Designing a nanobody against a TNase-like protein

A phenylalanine on a helix, with a leucine beside it and arginines in the surrounding surface, marks this site on a TNase-like domain-containing protein from Aminivibrio sp.

Target sequence, possibly one domain of the protein: MEEAARSGAGLWSRSENRIFNPSQVWSEATVLAGSFVTVRMTLERVEERGRRILLSQGRLTVTAYRNSRTEALLGLRKGDRVTVRGKLVLSPRGCEIPVASFLQVSRDSDG

Starting nanobody: EVQLVESGGGLVQAGESLRLSCAASGSTSNIKYIGWYRQPPGKQREGVAAIAKDGELVYAESVKGRFAISKANAKNTVYLQMNSLRPEDTAVYYCKVYKRGRDYWGQGTQVTVSS

Backbone model:
């Protein structure tokens, strides 16, 4: 197999290199469902409901079960800009990104 | 208040290993967690590995089984052992401490993996 055909031009359209905002995720939700995505969002709500942590903007909700790996997410506040990496899941109410650890959510530099 | 100094970066061949160190100084009491993040060329900074508050080790899926985080309590030093390195592991690696609602970052150390 010839390696000379490897070029950046032919491989640039991959979804793993694209950064979405929540409205883009929603508009492309059926195509993106089941895919690992990177989303930059400004938090409108940080909630704890039962054992679940919910971080949301618009129709996109990042969800986590509260445990030692996710507890740090409760330090986030409304207005924080964050980048989230995870698998997109559809629900009747919108889009969800379940996360298993705080490594999947990072505060953008300088907040 | 907390100063972080990373070391151990460099140029290596694919398949080789590298060990990063992060030395923490200043007010190091009450650290909630400490970990490693990386920023690949042209990409967003991403989490790699961390030691959570209760000592539980957390890894990004892309490095699980290849990287190992550990801590030397007597030296306030955290290590990242990186085995079976691949070109996609090329990045600036940052140490981060989360303490009292604040993030403290090191300056970063470059890791370059050539094929």

All structures and binding effects here are computed, not measured, and reflect how a structure prediction model judges the interface. Numbering runs sequentially along each chain, with no antibody scheme.

At the start, binder Y33, A50 and A52 lie against that phenylalanine, target F102, while binder Y37 and V58 meet target L103. Binder E46, E56 and D103 form salt bridges with target R85, R69 and R107, respectively. Every substitution is made in the parent sequence, meaning the best nanobody so far.

Problem: What do Y33A in CDR1 and K99A in CDR3 do together?

Solution: Computed binding goes down, and the pair is dropped. Y33 rests on target A72 and F102, whereas K99 has no stable contact, and the variant cannot be placed reliably. Losing the ring is a plausible cause, though the two effects are not separated.

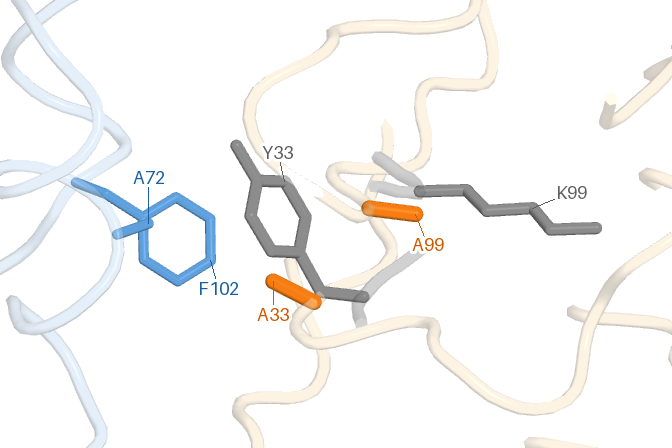
Y33A and K99A with target A72 and F102, showing old side chains in gray, new ones in orange and target residues in blue. Throughout, dashed lines are the polar contacts of just the one model drawn; the text counts only contacts that most of the models share.

Problem: How does V58A in CDR2 fare?

Solution: The variant is predicted to bind more weakly and is set aside. Valine touches target L103, while alanine leaves the pose uncertain, perhaps because a methyl group is too short to reach the leucine.

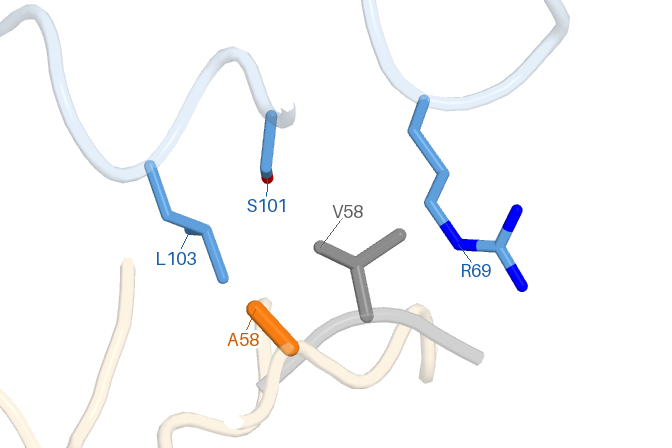
V58A with target R69, S101 and L103.

Problem: What follows from K32V in CDR1?

Solution: The modelled interface improves, and K32V enters the parent sequence. Lysine has no lasting contact, and valine only grazes target A72. The backbone of binder G101 also gains a hydrogen bond to target R107, so the benefit may be indirect.

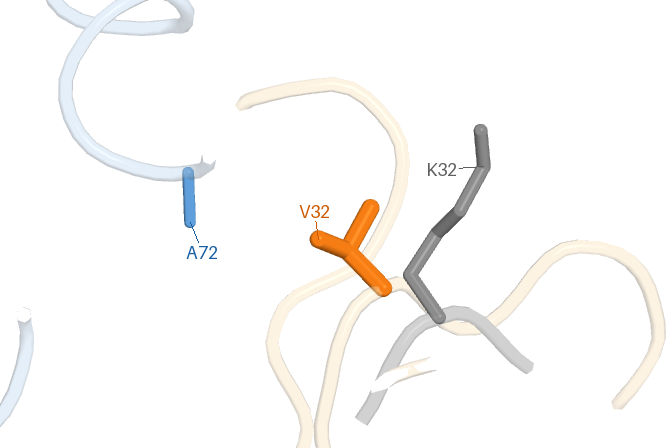
K32V with target A72.

Problem: Does G101F in CDR3 change anything?

Solution: Computed binding stays about level, so glycine remains. Its backbone hydrogen bond to target R107 gives way to a glancing contact. New interactions may compensate: binder Y98 packs against and hydrogen-bonds to that arginine, and binder E56 settles against target S68.

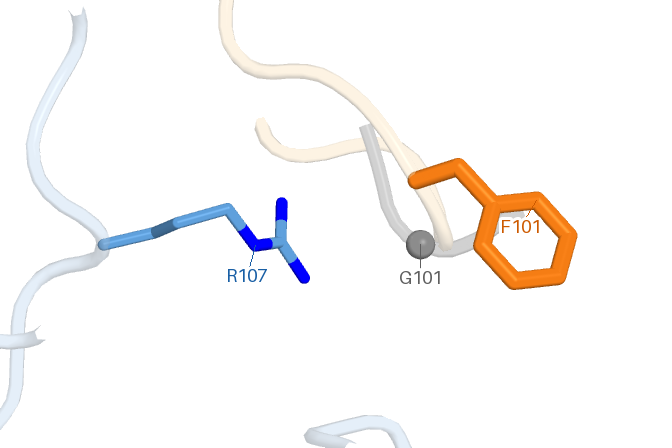
G101F with target R107.

Problem: What happens with Y98G and D103N, both in CDR3?

Solution: The predicted effect is strongly negative, and neither is kept. The variant lacks both the ring that meets target A72 and the charge that pairs with target R107, and it has no dependable pose. Either loss could be responsible.

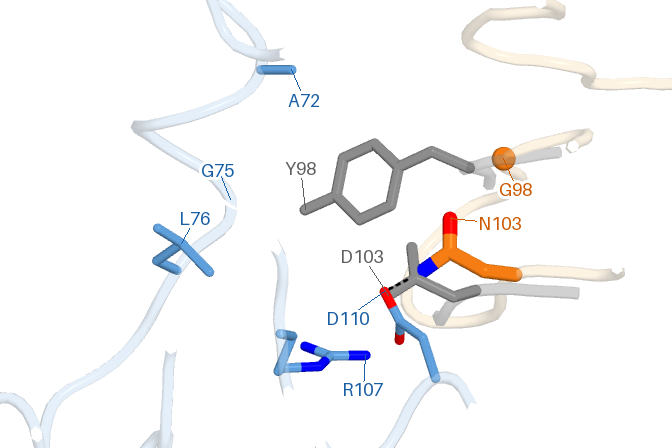
Y98G and D103N with target A72, G75 and R107.

Problem: How does the interface respond to Y33R?

Solution: The modelled interface deteriorates sharply, so tyrosine stays. With arginine, no clear binding arrangement emerges. A flexible, charged chain is probably a poor match for nonpolar target A72 and F102.

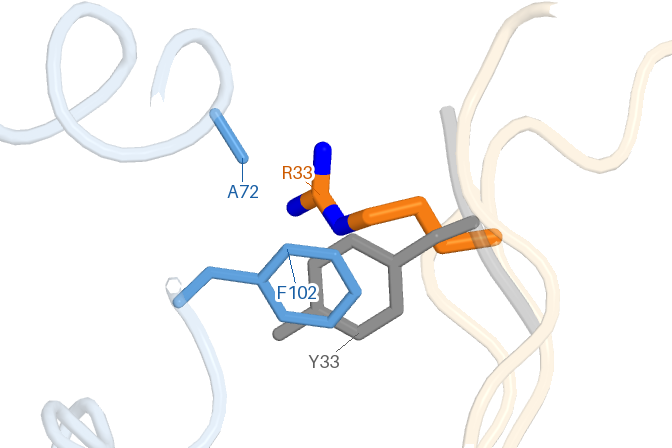
Y33R with target A72 and F102.

Problem: What is the effect of A52F in CDR2?

Solution: Computed binding falls steeply, and the variant is discarded. Alanine sits against target F102, but phenylalanine leaves the placement in doubt, suggesting that a broad, rigid ring does not fit.

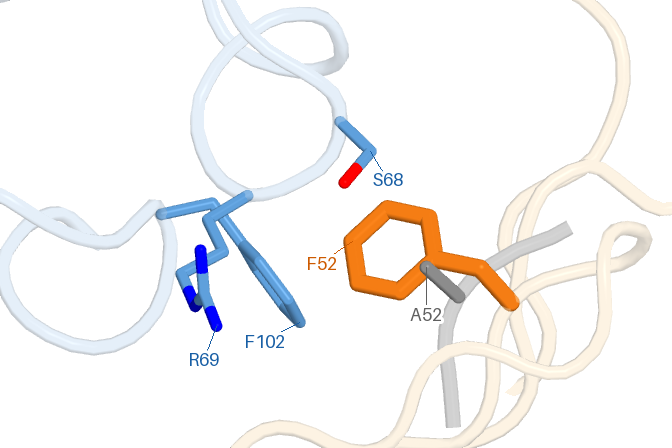
A52F with target S68, R69 and F102.

Problem: What about A52L together with G101K?

Solution: This variant is predicted to bind more tightly and becomes the parent sequence. Leucine keeps the contact with target F102 and also reaches S68, perhaps fitting more adaptably than a ring. Binder position 101 trades its backbone hydrogen bond to target R107 for packing against G75, and binder Q44 picks up target T83. Neither substitution can take sole credit.

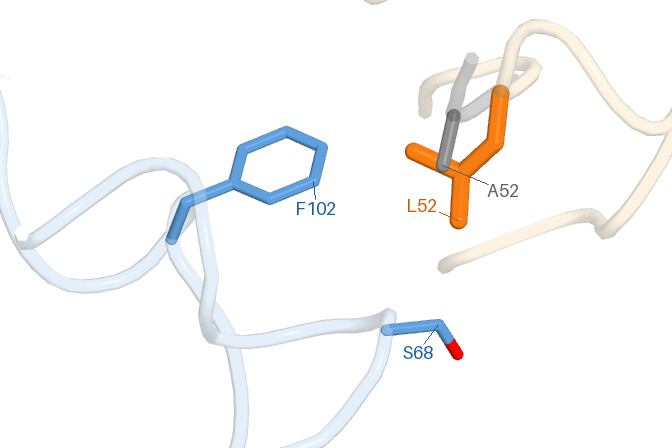
A52L with target S68 and F102.

Problem: Where does E56I in CDR2 lead?

Solution: The predicted effect is large and negative, so glutamate is retained. It hydrogen-bonds to target S68 and forms a salt bridge with R69, whereas isoleucine merely leans on that arginine. The lost polar pairing likely matters, and binder D103 now also lies near the like charge of target D110.

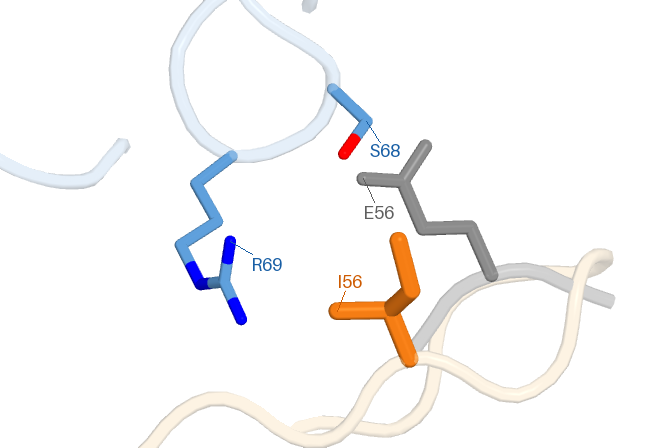
E56I with target S68 and R69.

Problem: What does D103G do?

Solution: Computed binding drops a long way, and the parent sequence stands. The salt bridge to target R107 disappears, and glycine offers no steady contact in return. This single substitution points to the value of the charge pair.

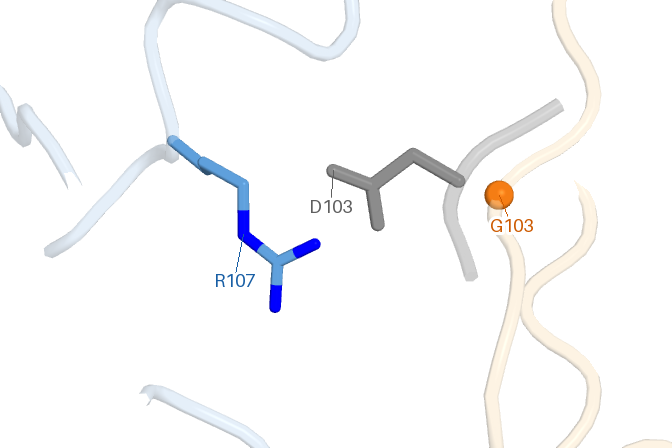
D103G with target R107.

Problem: How does Y33F compare with the parent sequence?

Solution: It is predicted to bind far more weakly and is not adopted. Both rings lie against target A72 and F102, so the contacts do not explain the result. The tyrosine hydroxyl appears to matter nonetheless.

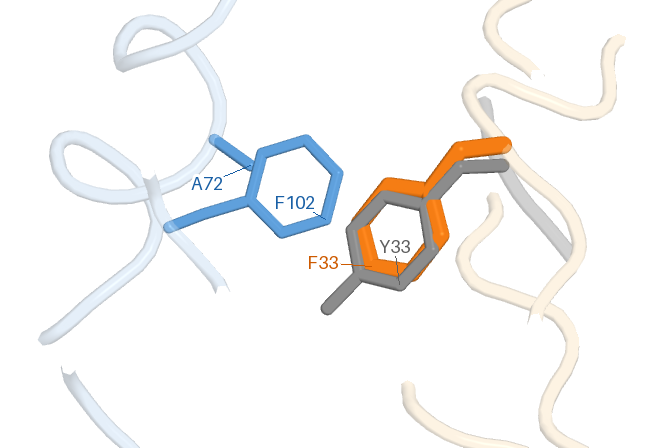
Y33F with target A72 and F102.

Problem: What comes of I34M in CDR1 combined with V58I?

Solution: Computed binding goes up, and both are carried forward. Position 34 has no persistent target contact before or after. Binder V58 touches target R69 and L103, and isoleucine adds target F102. Its extra carbon may fill out the hydrophobic patch, although methionine could contribute indirectly.

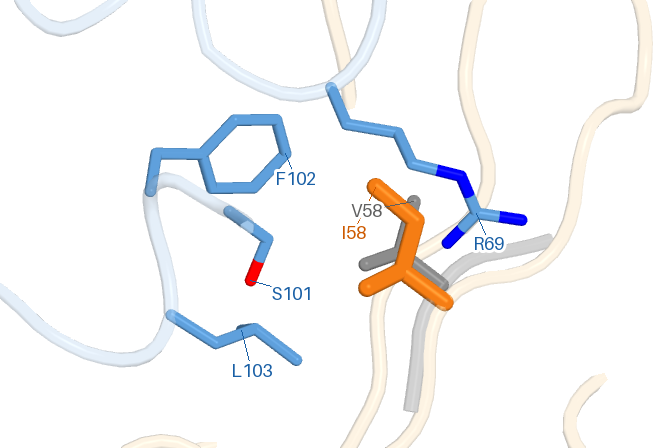
V58I with target R69, F102 and L103.

Problem: What results from Y98W?

Solution: The modelled interface deteriorates greatly, and Y98 stays. Tryptophan meets target A72 just as tyrosine does, so the contacts leave the cause open.

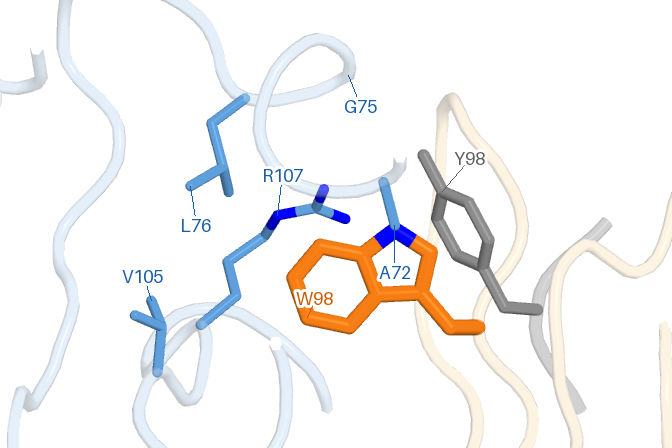
Y98W with target A72, G75 and R107.

Problem: How do Y33V and E56K behave as a pair?

Solution: Much weaker binding is predicted, and both are rejected. The pose becomes unreliable. Valine removes the ring beside target A72 and F102, and lysine may repel target R69 where glutamate attracts it, but their shares are unknown.

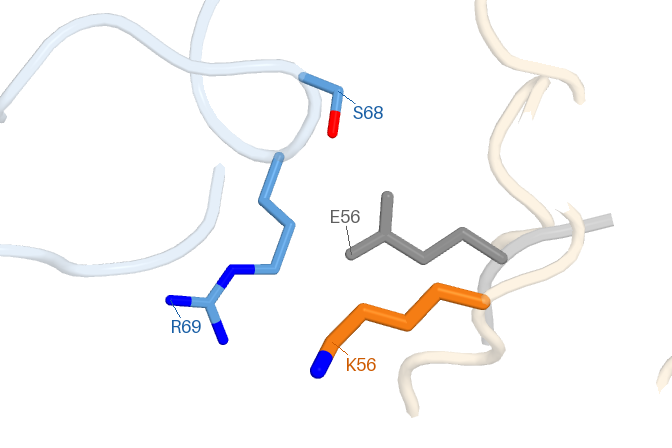
E56K with target S68 and R69.

Problem: What if CDR2 carries A50Y and Y59F?

Solution: The predicted effect is heavily negative, leaving the parent sequence unchanged. A50 fits against target F102 and Y59 just brushes target L103, while the variant finds no convincing position. Crowding at position 50 is one possibility, though Y59F is not excluded.

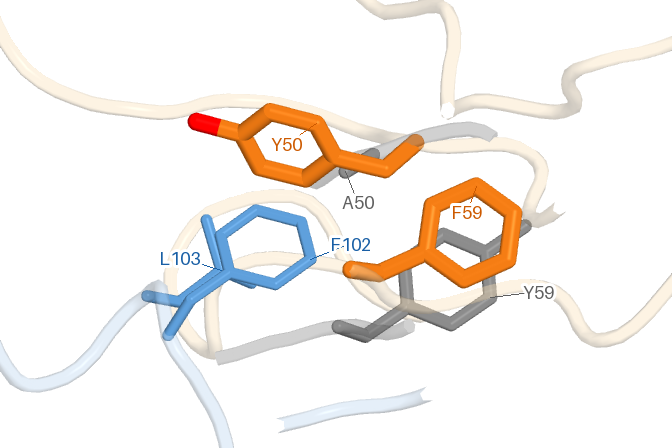
A50Y and Y59F with target F102 and L103.

Problem: Which way do Y33H and K101F move the prediction?

Solution: Computed binding goes far down, and neither is retained. Histidine holds target F102 but loses A72, while the new phenylalanine holds target G75 but loses the backbone hydrogen bond to R107. Either or both may contribute.

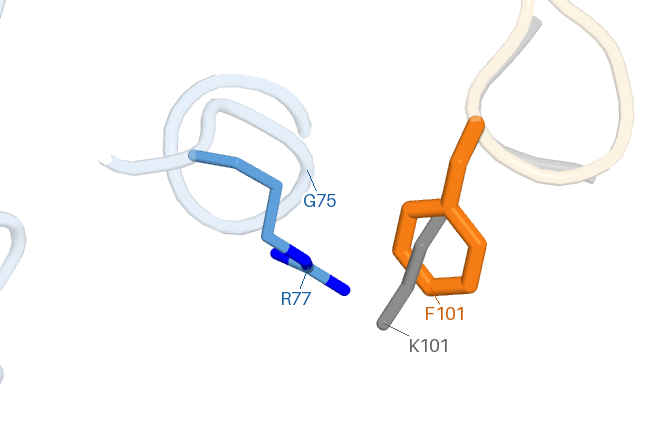
K101F with target G75 and R77.

Problem: What is the outcome of Y98T with D103L?

Solution: The modelled interface deteriorates severely, and the pair is left behind. No trustworthy pose remains, plausibly because threonine cannot replace the ring against target A72 and leucine cannot form a salt bridge with target R107.

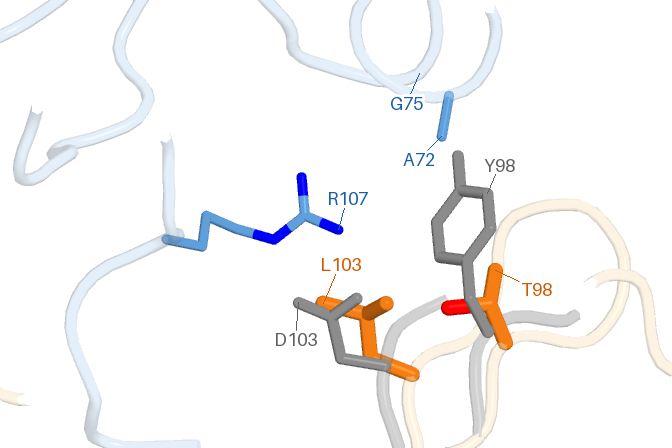
Y98T and D103L, laid onto the earlier design's pose, with target A72, G75 and R107.

Problem: How does Y33V fare alongside Y98L?

Solution: The variant is predicted to bind much more weakly and is not kept. Both tyrosines contact target A72, with Y33 also meeting target F102, and without them the pose is unresolved. Hydrophobic character alone seems insufficient for this pair.

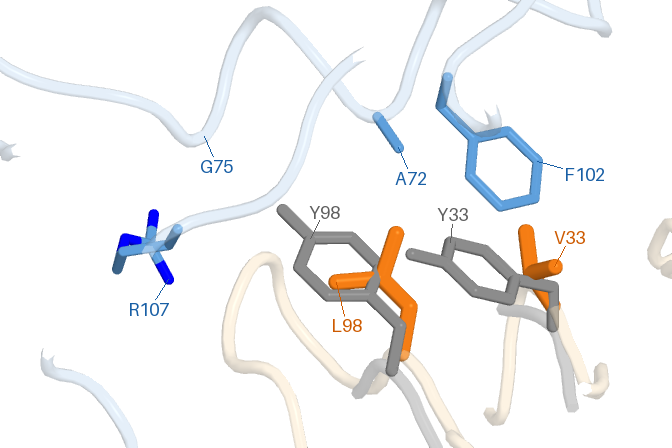
Y33V and Y98L with target A72, G75, F102 and R107.

The best design overall carries K32V, I34M, A52L, V58I and G101K. Its interface is modelled with confidence, and it is predicted to bind far more tightly than the starting nanobody.

Final sequence: EVQLVESGGGLVQAGESLRLSCAASGSTSNIVYMGWYRQPPGKQREGVAAILKDGELIYAESVKGRFAISKANAKNTVYLQMNSLRPEDTAVYYCKVYKRKRDYWGQGTQVTVSS

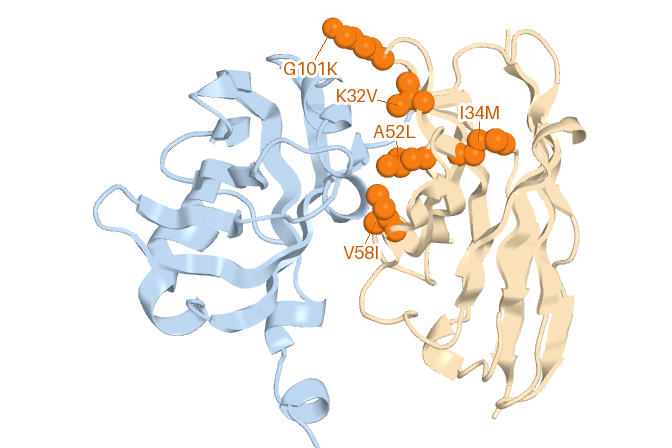
The final complex, with the target pale blue, the binder pale orange and side chains that differ from the start as orange spheres.

The predictions favor a closely fitted hydrophobic core around target F102 and L103, built from binder Y33, Y37, A50, L52 and I58, with Y98 joining Y33 against target A72. They prefer tyrosine at 33 and 98, and probably a small residue at 50. Leucine at 52 and isoleucine at 58 extend the packing, although each is assessed only with another substitution. At the margin, valine is favored over lysine at 32.

Around this core, the predictions favor acidic binder residues at 56 and 103, facing target R69 and R107. Binder K101 adds packing and a backbone hydrogen bond, while the framework contacts from Y37, K43, Q44 and E46 remain untested. The changes to avoid are removing the charge at 56 or 103, shrinking 58, placing an aromatic ring at 52 or possibly 50, and exchanging Y33 or Y98 even for another aromatic residue.